Nanobody variants against a putative Streptococcus lipoprotein

Target, a putative lipoprotein from Streptococcus: MKKNLLYGLLIISSLTLVSCSSTDASKGNISTSKIVKKSAKKMTKGEKMKNSLTHVKVGDFNKGGKDGSSKDEVVKLLGKETSATKNDTVETLMWKTGKVRIDVGFINNKVVSKAITGFLYKRDKVISLDDFDAIKTKTSYEIVTDKYGQPDELATTVMNGSEQTTGVWYSNIKGENDKANMTLNFTDGKLTQKNQIGIK

Starting nanobody, numbered sequentially along the chain: EVQLVESGGGVVQPGGSLRLSCAASGFLIFFFPMAWYRQAAGIERELIASIDFLSDTDYVDSVKGRFTISRDNSENTMYLQMNSLRAEDTGLYYCARRSLSGFRSQYWGQGTLVTVSS

Modelled complex:
């Protein structure tokens, strides 16, 4: 049961879905000491970056980045970028710490896309072709991540007033080779397209 | 919905040129690594050119110096300019969207046929 204000933030970014660390000690000391101990757990730098990314608002690309965070706001949230590239009207800033990488694309000084990669999640369940086939259109992102865990890559854009989120799962996949993956596209938080390559 | 549609294939003599197009919809082409693959009859698709979201390009040796990958973000379209074509360039050409890490292909188009024959 999660009753924290982060739900509002999670809805906005869709990046920080629900990775509740809820595997409890069984008995005995279920008390407040477990809760205090978990709240005192130090987040990695990559986890802090992921949380900060949830506050970045993605603007509508077709409206010049309308309602997107500014570059200054993003730098305040994530710190100085590791590198930047400008291509005609698009600027992309990148942050890297260890294997975690964030990319944020800008037009008109407004965010139009954001992505995070490099979280190699350990999954309790191997994702199989039967699992992939069972995922139905209109399933929410939260339901998918509750069942199959967070994606290894997550990207968000806003196009023509609709939020597009792409999640990619490739760690712990039952596949033909190491290129096997499941890619799910969500429009406004609901699954609209799924694709797989090489899953068994 | 993510879609990739290739066009511009055709029949050309050795030494000729073709320009392939890959029109993308359902995503912003500048924000994903993109690639061209080539498939000759009876063999697996071969990655021949790639462009990442930082616009860094890479080519296999057999096409380096002859082929140029590019994209037009305003048209949401990727291109492959193919010059000095050879018979060995004959095949189906696919554009692909790859994972943000650039390692895994996620979506392909239907392919466009290039035939180089005298």
């Amino acid at each position: 049961m999660k009753k924290n204000l982060l739900y509002g933030l999670l809805i906005i970014s869709s990046l920080t879905l629900v990775s509740c660390s809820s595997t409890d000690a069984s008995k005995g000391n279920i008390s407040t000491s477990k809760i205090v101990k978990k709240s005192a757990k130090k987040m990695t730098k990559g986890e802090k970056m992921k949380n900060s990314l949830t506050h970045v608002k993605v603007g509508d690309f077709n409206k010049g980045g309308k309602d997107g965070s500014s570059k200054d706001e993003v730098v305040k949230l994530l710190g100085k970028e590791t590198s930047a590239t400008k291509n005609d009207t698009v600027e992309t800033l990148m942050w890297k710490t260890g294997k975690v990488r964030i990319d944020v694309g800008f037009i008109n000084n407004k965010v139009v896309s954001k992505a995070i990669t490099g979280f190699l999640y350990k999954r309790d369940k191997v994702i199989s072709l039967d699992d992939f086939d069972a995922i139905k259109t209109k399933t929410s992102y939260e339901i998918v991540t509750d069942k199959y865990g967070q994606p290894d890559e997550l990207a968000t854009t806003v196009m023509n007033g609709s939020e597009q989120t792409t999640g990619v799962w490739y760690s712990n996949i039952k596949g033909e080779n190491d290129k096997a993956n499941m890619t799910l596209n969500f429009t406004d938080g609901k699954l609209t397209q799924k694709n797989q390559i090489g899953i068994k | 919905e993510v879609q990739l549609v290739e066009s511009g294939g055709g029949v050309v003599q050795p030494g000729g040129s073709l320009r392939l197009s890959c029109a993308a919809s359902g995503f912003l082409i500048f924000f994903f690594p993109m690639a061209w693959y080539r498939q000759a009859a009876g063999i697996e698709r071969e990655l021949i050119a790639s462009i990442d979201f930082l616009s860094d390009t890479d080519y296999v040796d057999s096409v380096k110096g002859r082929f140029t990958i590019s994209r037009d973000n305003s048209e949401n379209t990727m291109y492959l300019q193919m010059n000095s074509l050879r018979a060995e360039d004959t095949g189906l050409y696919y554009c692909a969207r790859r994972s943000l890490s650039g390692f895994r292909s996620q979506y392909w188009g239907q392919g466009t046929l290039v035939t180089v024959s005298s």

All structures and binding effects were computed rather than measured.

The first step changed binder serine 105 to leucine, and binding was predicted to persist unchanged. This CDR3 residue traded a backbone hydrogen bond to target Asn181 for packing against target Ile197, while binder Leu54 and Phe103 lost contacts. Gains and losses may have cancelled, and the parent sequence was kept.

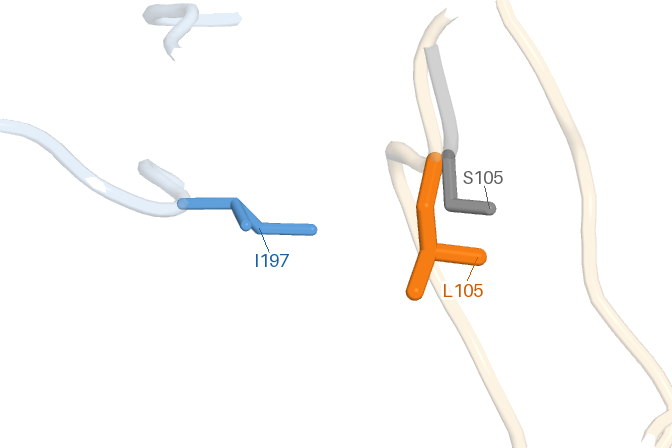
Serine 105 to leucine, with the old side chain in gray, the new one in orange and target Ile197 in blue. In every panel, a dashed line is a polar contact in that particular model; the discussion ignores those that don't recur across predictions.

Mutating serine 55 to valine left the binder's modelled hold as it was. In CDR2, a hydrogen bond to target Asn87 gave way to packing on the same residue. Binder Asn73 formed its own bond to Asn87, perhaps compensating. Serine was retained.

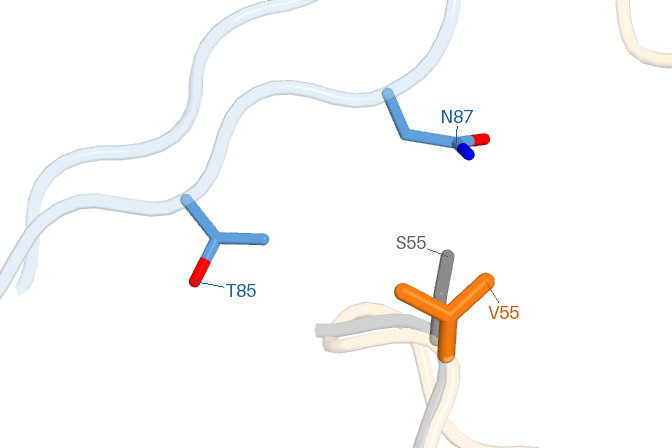
Serine 55 to valine, beside target Thr85 and Asn87.

Next, binder serine 105 to valine was examined, and it greatly enhanced predicted binding. Val105 packed against target Ile197, as leucine had, but also preserved the backbone hydrogen bond to target Asn181. The shorter hydrophobic side chain probably fitted without displacing the main chain. Binder Phe31 also shifted from target Lys114 and Ala115 to Val90 and Val112. This variant became the parent sequence.

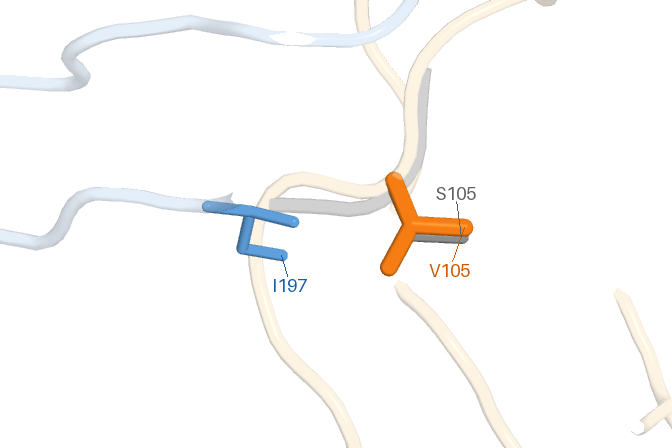
Serine 105 to valine, beside target Ile197.

By the model's reckoning, the binder with phenylalanine 53 changed to proline was as good as the parent sequence. The CDR2 ring had rested on target Thr92 and Asp103, whereas proline only grazed Thr85 and Thr92, and CDR1 contacts rearranged. The aromatic ring appeared dispensable, but the mutation was not adopted at this step.

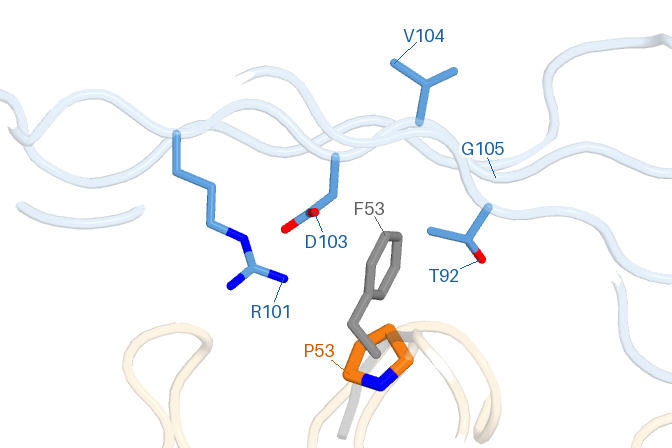
Phenylalanine 53 to proline, near target Thr92, Arg101 and Asp103.

Following two binder mutations, leucine 28 to phenylalanine and phenylalanine 103 to tyrosine, the complex showed unchanged predicted binding. Phe28 in CDR1 covered the same target residues as leucine: Phe61, Thr157 and Met159. Tyr103 in CDR3 stayed against target Asp178 and Lys179 and added a hydrogen bond to Asp178, while binder Phe53 left target Thr92. Neither mutation was kept.

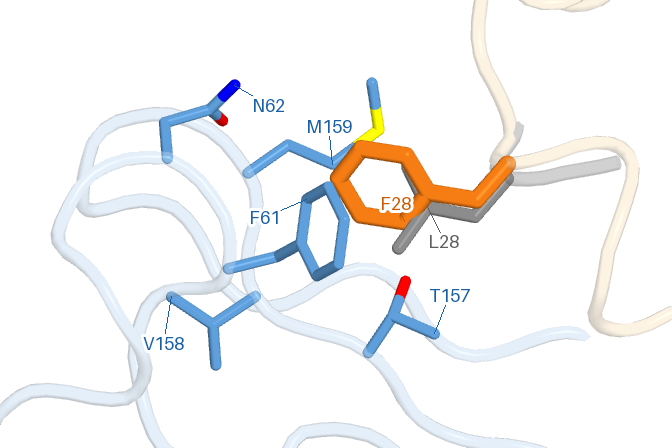
Leucine 28 to phenylalanine, near target Phe61, Thr157 and Met159.

After leucine 28 to phenylalanine alone, the binder was expected to match the parent sequence in affinity. The ring again lay on target Phe61, Thr157 and Met159, suggesting that this largely nonpolar patch was served equally by either hydrophobic side chain. Leucine stayed.

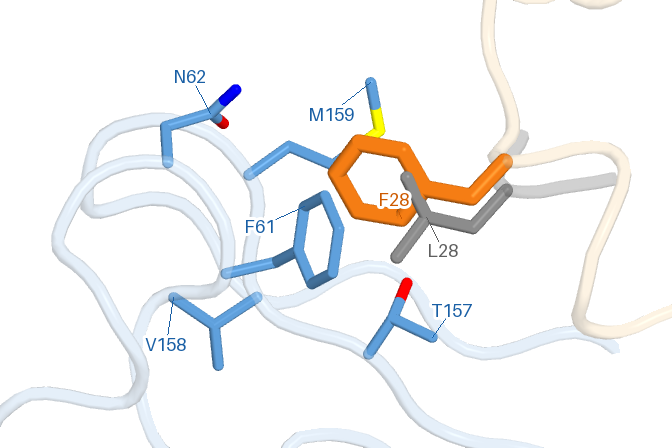
Leucine 28 to phenylalanine as a single mutation, near target Phe61, Thr157 and Met159.

When binder phenylalanine 53 to proline and serine 99 to threonine were applied together, binding was predicted to strengthen. Pro53 replaced firm packing on target Thr92 and Asp103 with light contact. Thr99 in CDR3 brushed target Glu153, as serine had, and also Val168. Since proline alone had made no difference, threonine's extra methyl group probably mattered, by itself or together with proline, though such faint contacts explained little. Both mutations entered the parent sequence.

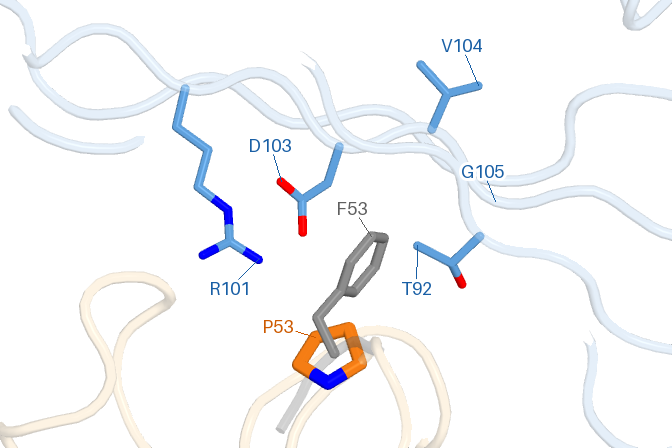
Phenylalanine 53 to proline, with target Thr92, Arg101 and Asp103 alongside.

Mutating phenylalanine 31 to valine left the binder's computed hold tighter. The CDR1 ring had spread across target Asp103 to Gly105 and Ser113 to Ala115, while valine only skimmed Ser113, Ala155 and Thr157. However, binder Phe30 moved from target Gly105 to Phe61, binder Phe32 reached target Thr166, and binder Val2 met target Gln193. Removing bulk may have let these other residues settle. Valine was carried forward.

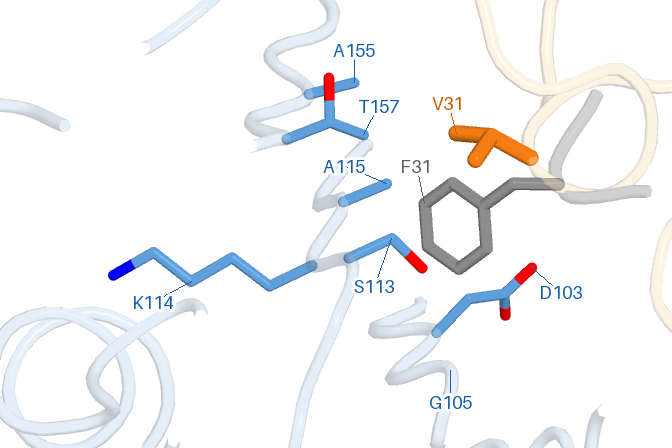
Phenylalanine 31 to valine, among target Asp103, Ser113, Ala115, Ala155 and Thr157.

Binder valine 31 to glutamate was then examined, and predicted binding was unaffected. Glu31 leaned on target Thr157, which valine had scarcely reached. Tolerance of a charged residue suggested that losing the ring had mattered more than valine's hydrophobicity. Valine remained.

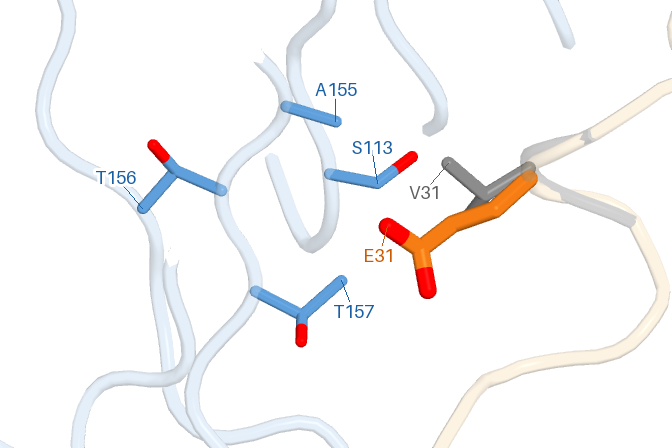
Valine 31 to glutamate, near target Ser113, Ala155 and Thr157.

The model rated the binder with leucine 100 changed to aspartate level with the parent sequence. This CDR3 residue kept its contact with target Thr117 and its backbone hydrogen bond to Glu153, but no longer packed against Glu153. The carboxylate formed a salt bridge with target Arg101 while approaching target Asp103, so repulsion may have offset attraction. Leucine was kept.

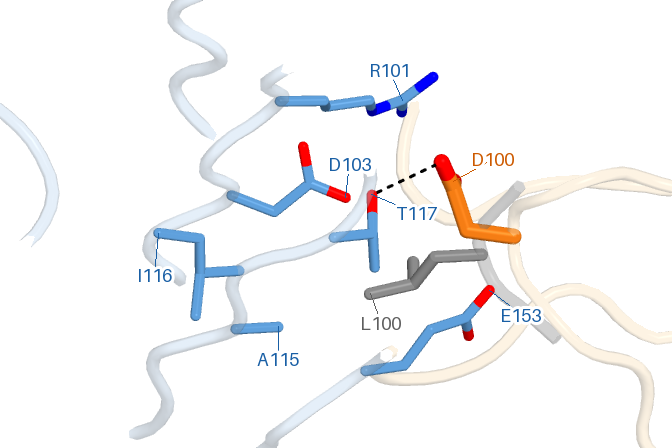
Leucine 100 to aspartate, among target Arg101, Asp103, Thr117 and Glu153.

Following binder phenylalanine 27 to tyrosine and tyrosine 107 to proline, the modelled complex showed impaired binding. Either ring at position 27 only grazed target Met159. Tyr107 had lain against target Thr183, Gln193 and Asn195 and hydrogen-bonded to Asn185, and proline kept little of this. Binder Ser101 also lost its backbone bond to target Glu153. Proline seemed the likelier cause, although neither mutation was tested alone. Both were dropped.

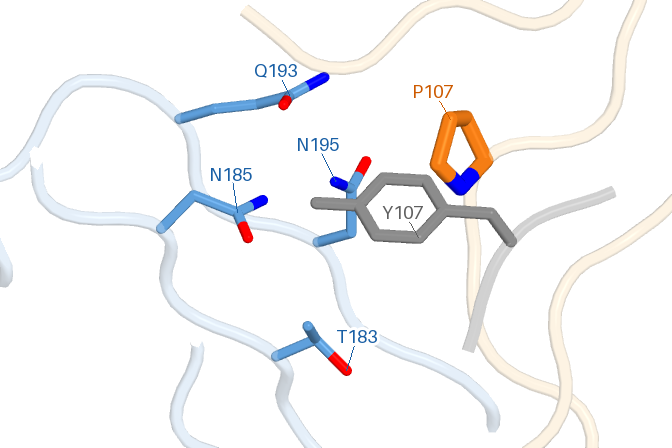
Tyrosine 107 to proline, near target Thr183, Asn185, Gln193 and Asn195.

After leucine 54 to serine and arginine 97 to asparagine, the binder's predicted affinity was on a par with the parent sequence. Leu54 in CDR2 had nestled against target Thr85, Thr92 and Met94, whereas serine hardly reached Thr85 and Arg101. Asn97 lost arginine's faint contacts with target Thr166, Thr183 and Asn185. New packing of binder Gln106 on target Val168 and Thr183 may have compensated. Neither mutation was retained.

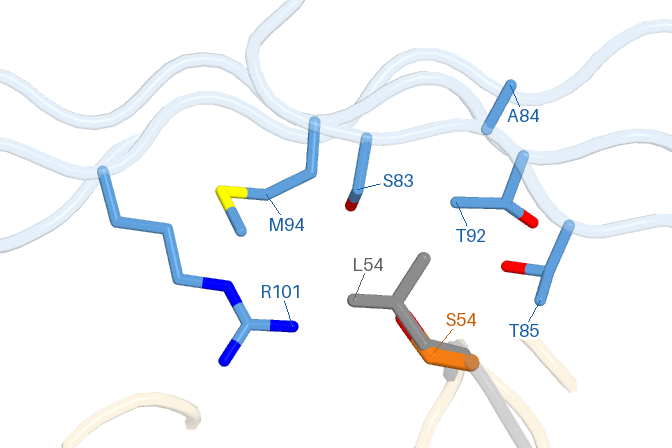
Leucine 54 to serine, near target Thr85, Thr92, Met94 and Arg101.

When binder leucine 54 to glycine was applied, binding was expected to hold steady. Packing on target Thr85, Thr92 and Met94 vanished with the side chain, but a backbone hydrogen bond to Thr85 appeared and possibly made up for it. The parent sequence stood.

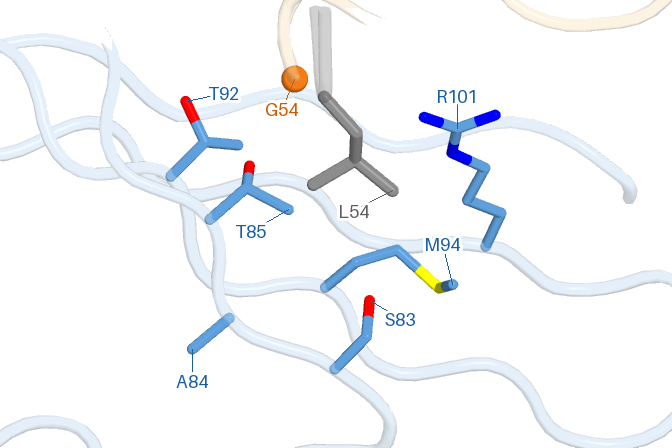
Leucine 54 to glycine, near target Thr85, Thr92 and Met94.

Mutating leucine 54 to glutamine left the binder's predicted grip much the same. Glutamine still lay against target Thr85 and Met94, and it hydrogen-bonded to Ser83 and the backbone of Thr92. These bonds may only have repaid the cost of removing water from the amide. Leucine stayed.

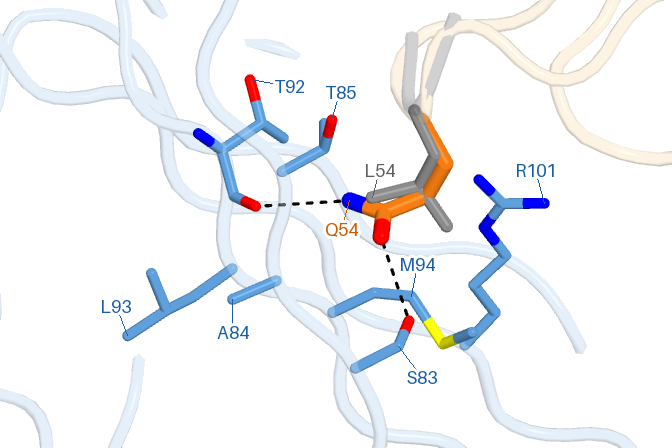
Leucine 54 to glutamine, near target Ser83, Thr85, Thr92 and Met94.

The next step examined binder phenylalanine 27 to tryptophan with phenylalanine 30 to tyrosine, and computed binding was unaffected. Trp27 remained at the fringe of target Met159. Tyr30 kept contact with target Val90 but exchanged Phe61 and Val112 for packing and a hydrogen bond at Ser113, apparently an even trade. The pair was set aside.

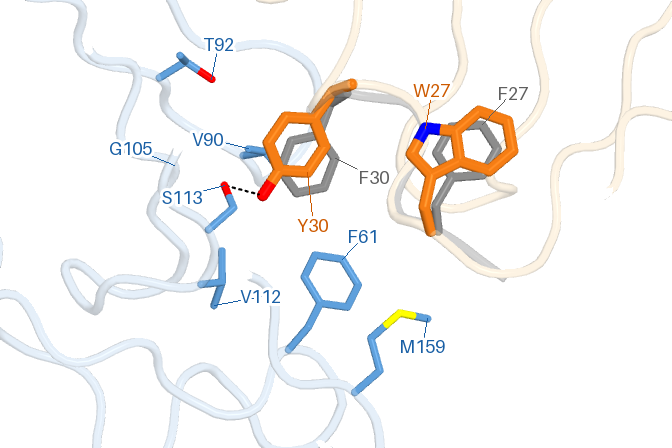
Phenylalanine 30 to tyrosine and phenylalanine 27 to tryptophan, with target Phe61, Val90, Ser113 and Met159.

In the model, changing phenylalanine 32 to tyrosine gave as good a binder as the parent sequence. In CDR1, packing on target Ala155 and Thr166 was replaced by a hydrogen bond to Thr166, presumably of similar worth. Phenylalanine was kept.

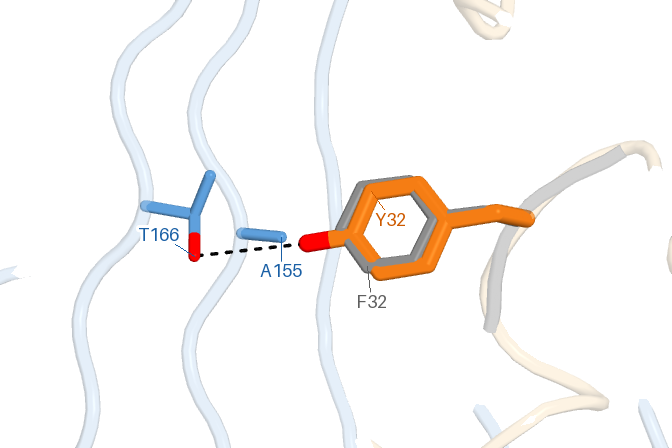
Phenylalanine 32 to tyrosine, beside target Ala155 and Thr166.

Following binder serine 55 to alanine and phenylalanine 103 to asparagine, predicted binding was unchanged. Ala55 touched target Asn87 without serine's hydrogen bond, and Asn103 gave up the ring's packing on target Asp178 and Lys179. New hydrogen bonds, from binder Arg71 and Asn73 to target Asn87 and from binder Leu54 to target Thr85, may have balanced the losses. Neither mutation went forward.

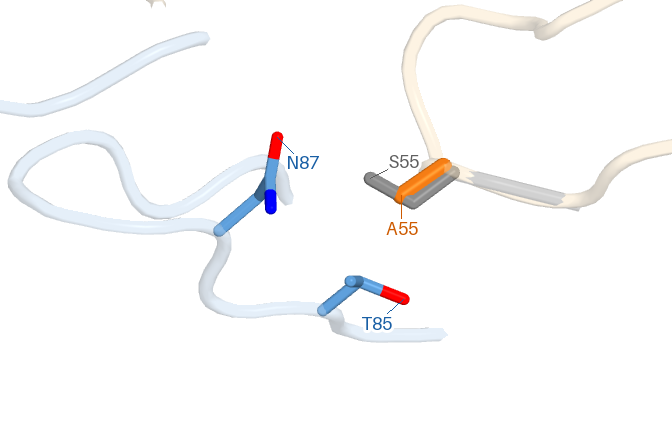
Serine 55 to alanine, beside target Thr85 and Asn87.

After arginine 97 to serine, the binder was expected to equal the parent sequence in affinity. Arginine had only skimmed target Thr166, Thr183 and Asn185, and serine made no lasting contact, so there was probably little to lose. Arginine remained.

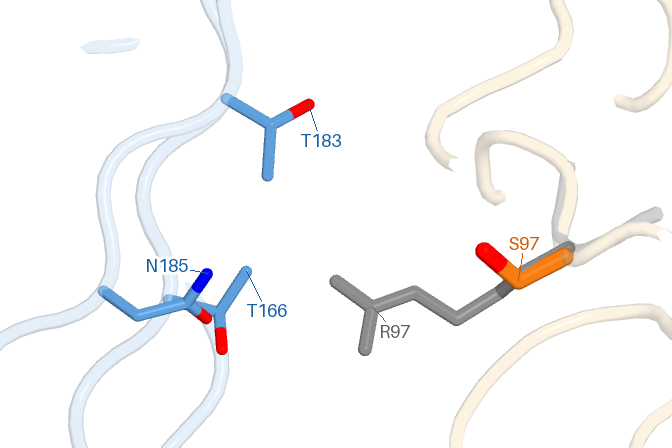
Arginine 97 to serine, near target Thr166, Thr183 and Asn185.

The best design overall carried Val31, Pro53, Thr99 and Val105. It was predicted to bind far better than the starting nanobody, with a confidently modelled interface.

Its sequence was: EVQLVESGGGVVQPGGSLRLSCAASGFLIFVFPMAWYRQAAGIERELIASIDPLSDTDYVDSVKGRFTISRDNSENTMYLQMNSLRAEDTGLYYCARRTLSGFRVQYWGQGTLVTVSS

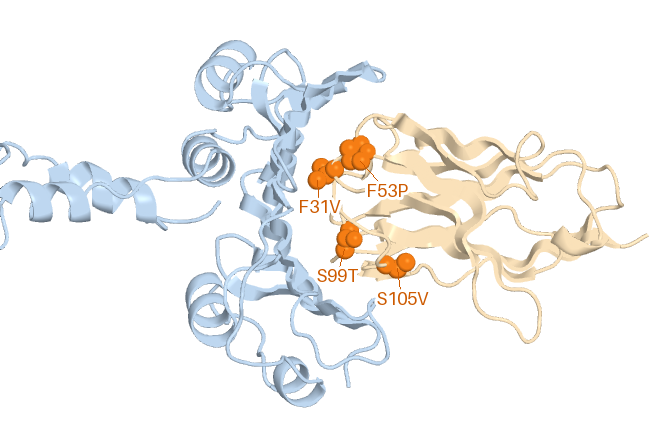
The whole final complex, with the target in pale blue, the binder in pale orange and side chains that differ from the start as orange spheres.

The predictions favored a binder whose CDR3 backbone hydrogen-bonded to target Glu153, Asn181 and Asn195. The clearest preference was at binder position 105, for a compact hydrophobic side chain that reached target Ile197 while sparing the Asn181 bond. Threonine at 99 was favored in company with proline at 53, and in the final model it rested on target Glu153 and Tyr170. Binder Tyr107 supplied aromatic packing and a hydrogen bond to target Asn185. In CDR1, hydrophobic side chains at 28, 30 and 32 covered target Phe61, Val90, Met159 and Ala155, while position 31 did better with something smaller than phenylalanine.

Binder positions 54, 55, 97 and 103 tolerated varied side chains, and extra hydrogen bonds or a salt bridge beside a like charge brought no predicted gain. The predictions argued against a bulky ring at 31, a residue as long as leucine in place of Val105, and proline at 107, at least when paired with tyrosine at 27.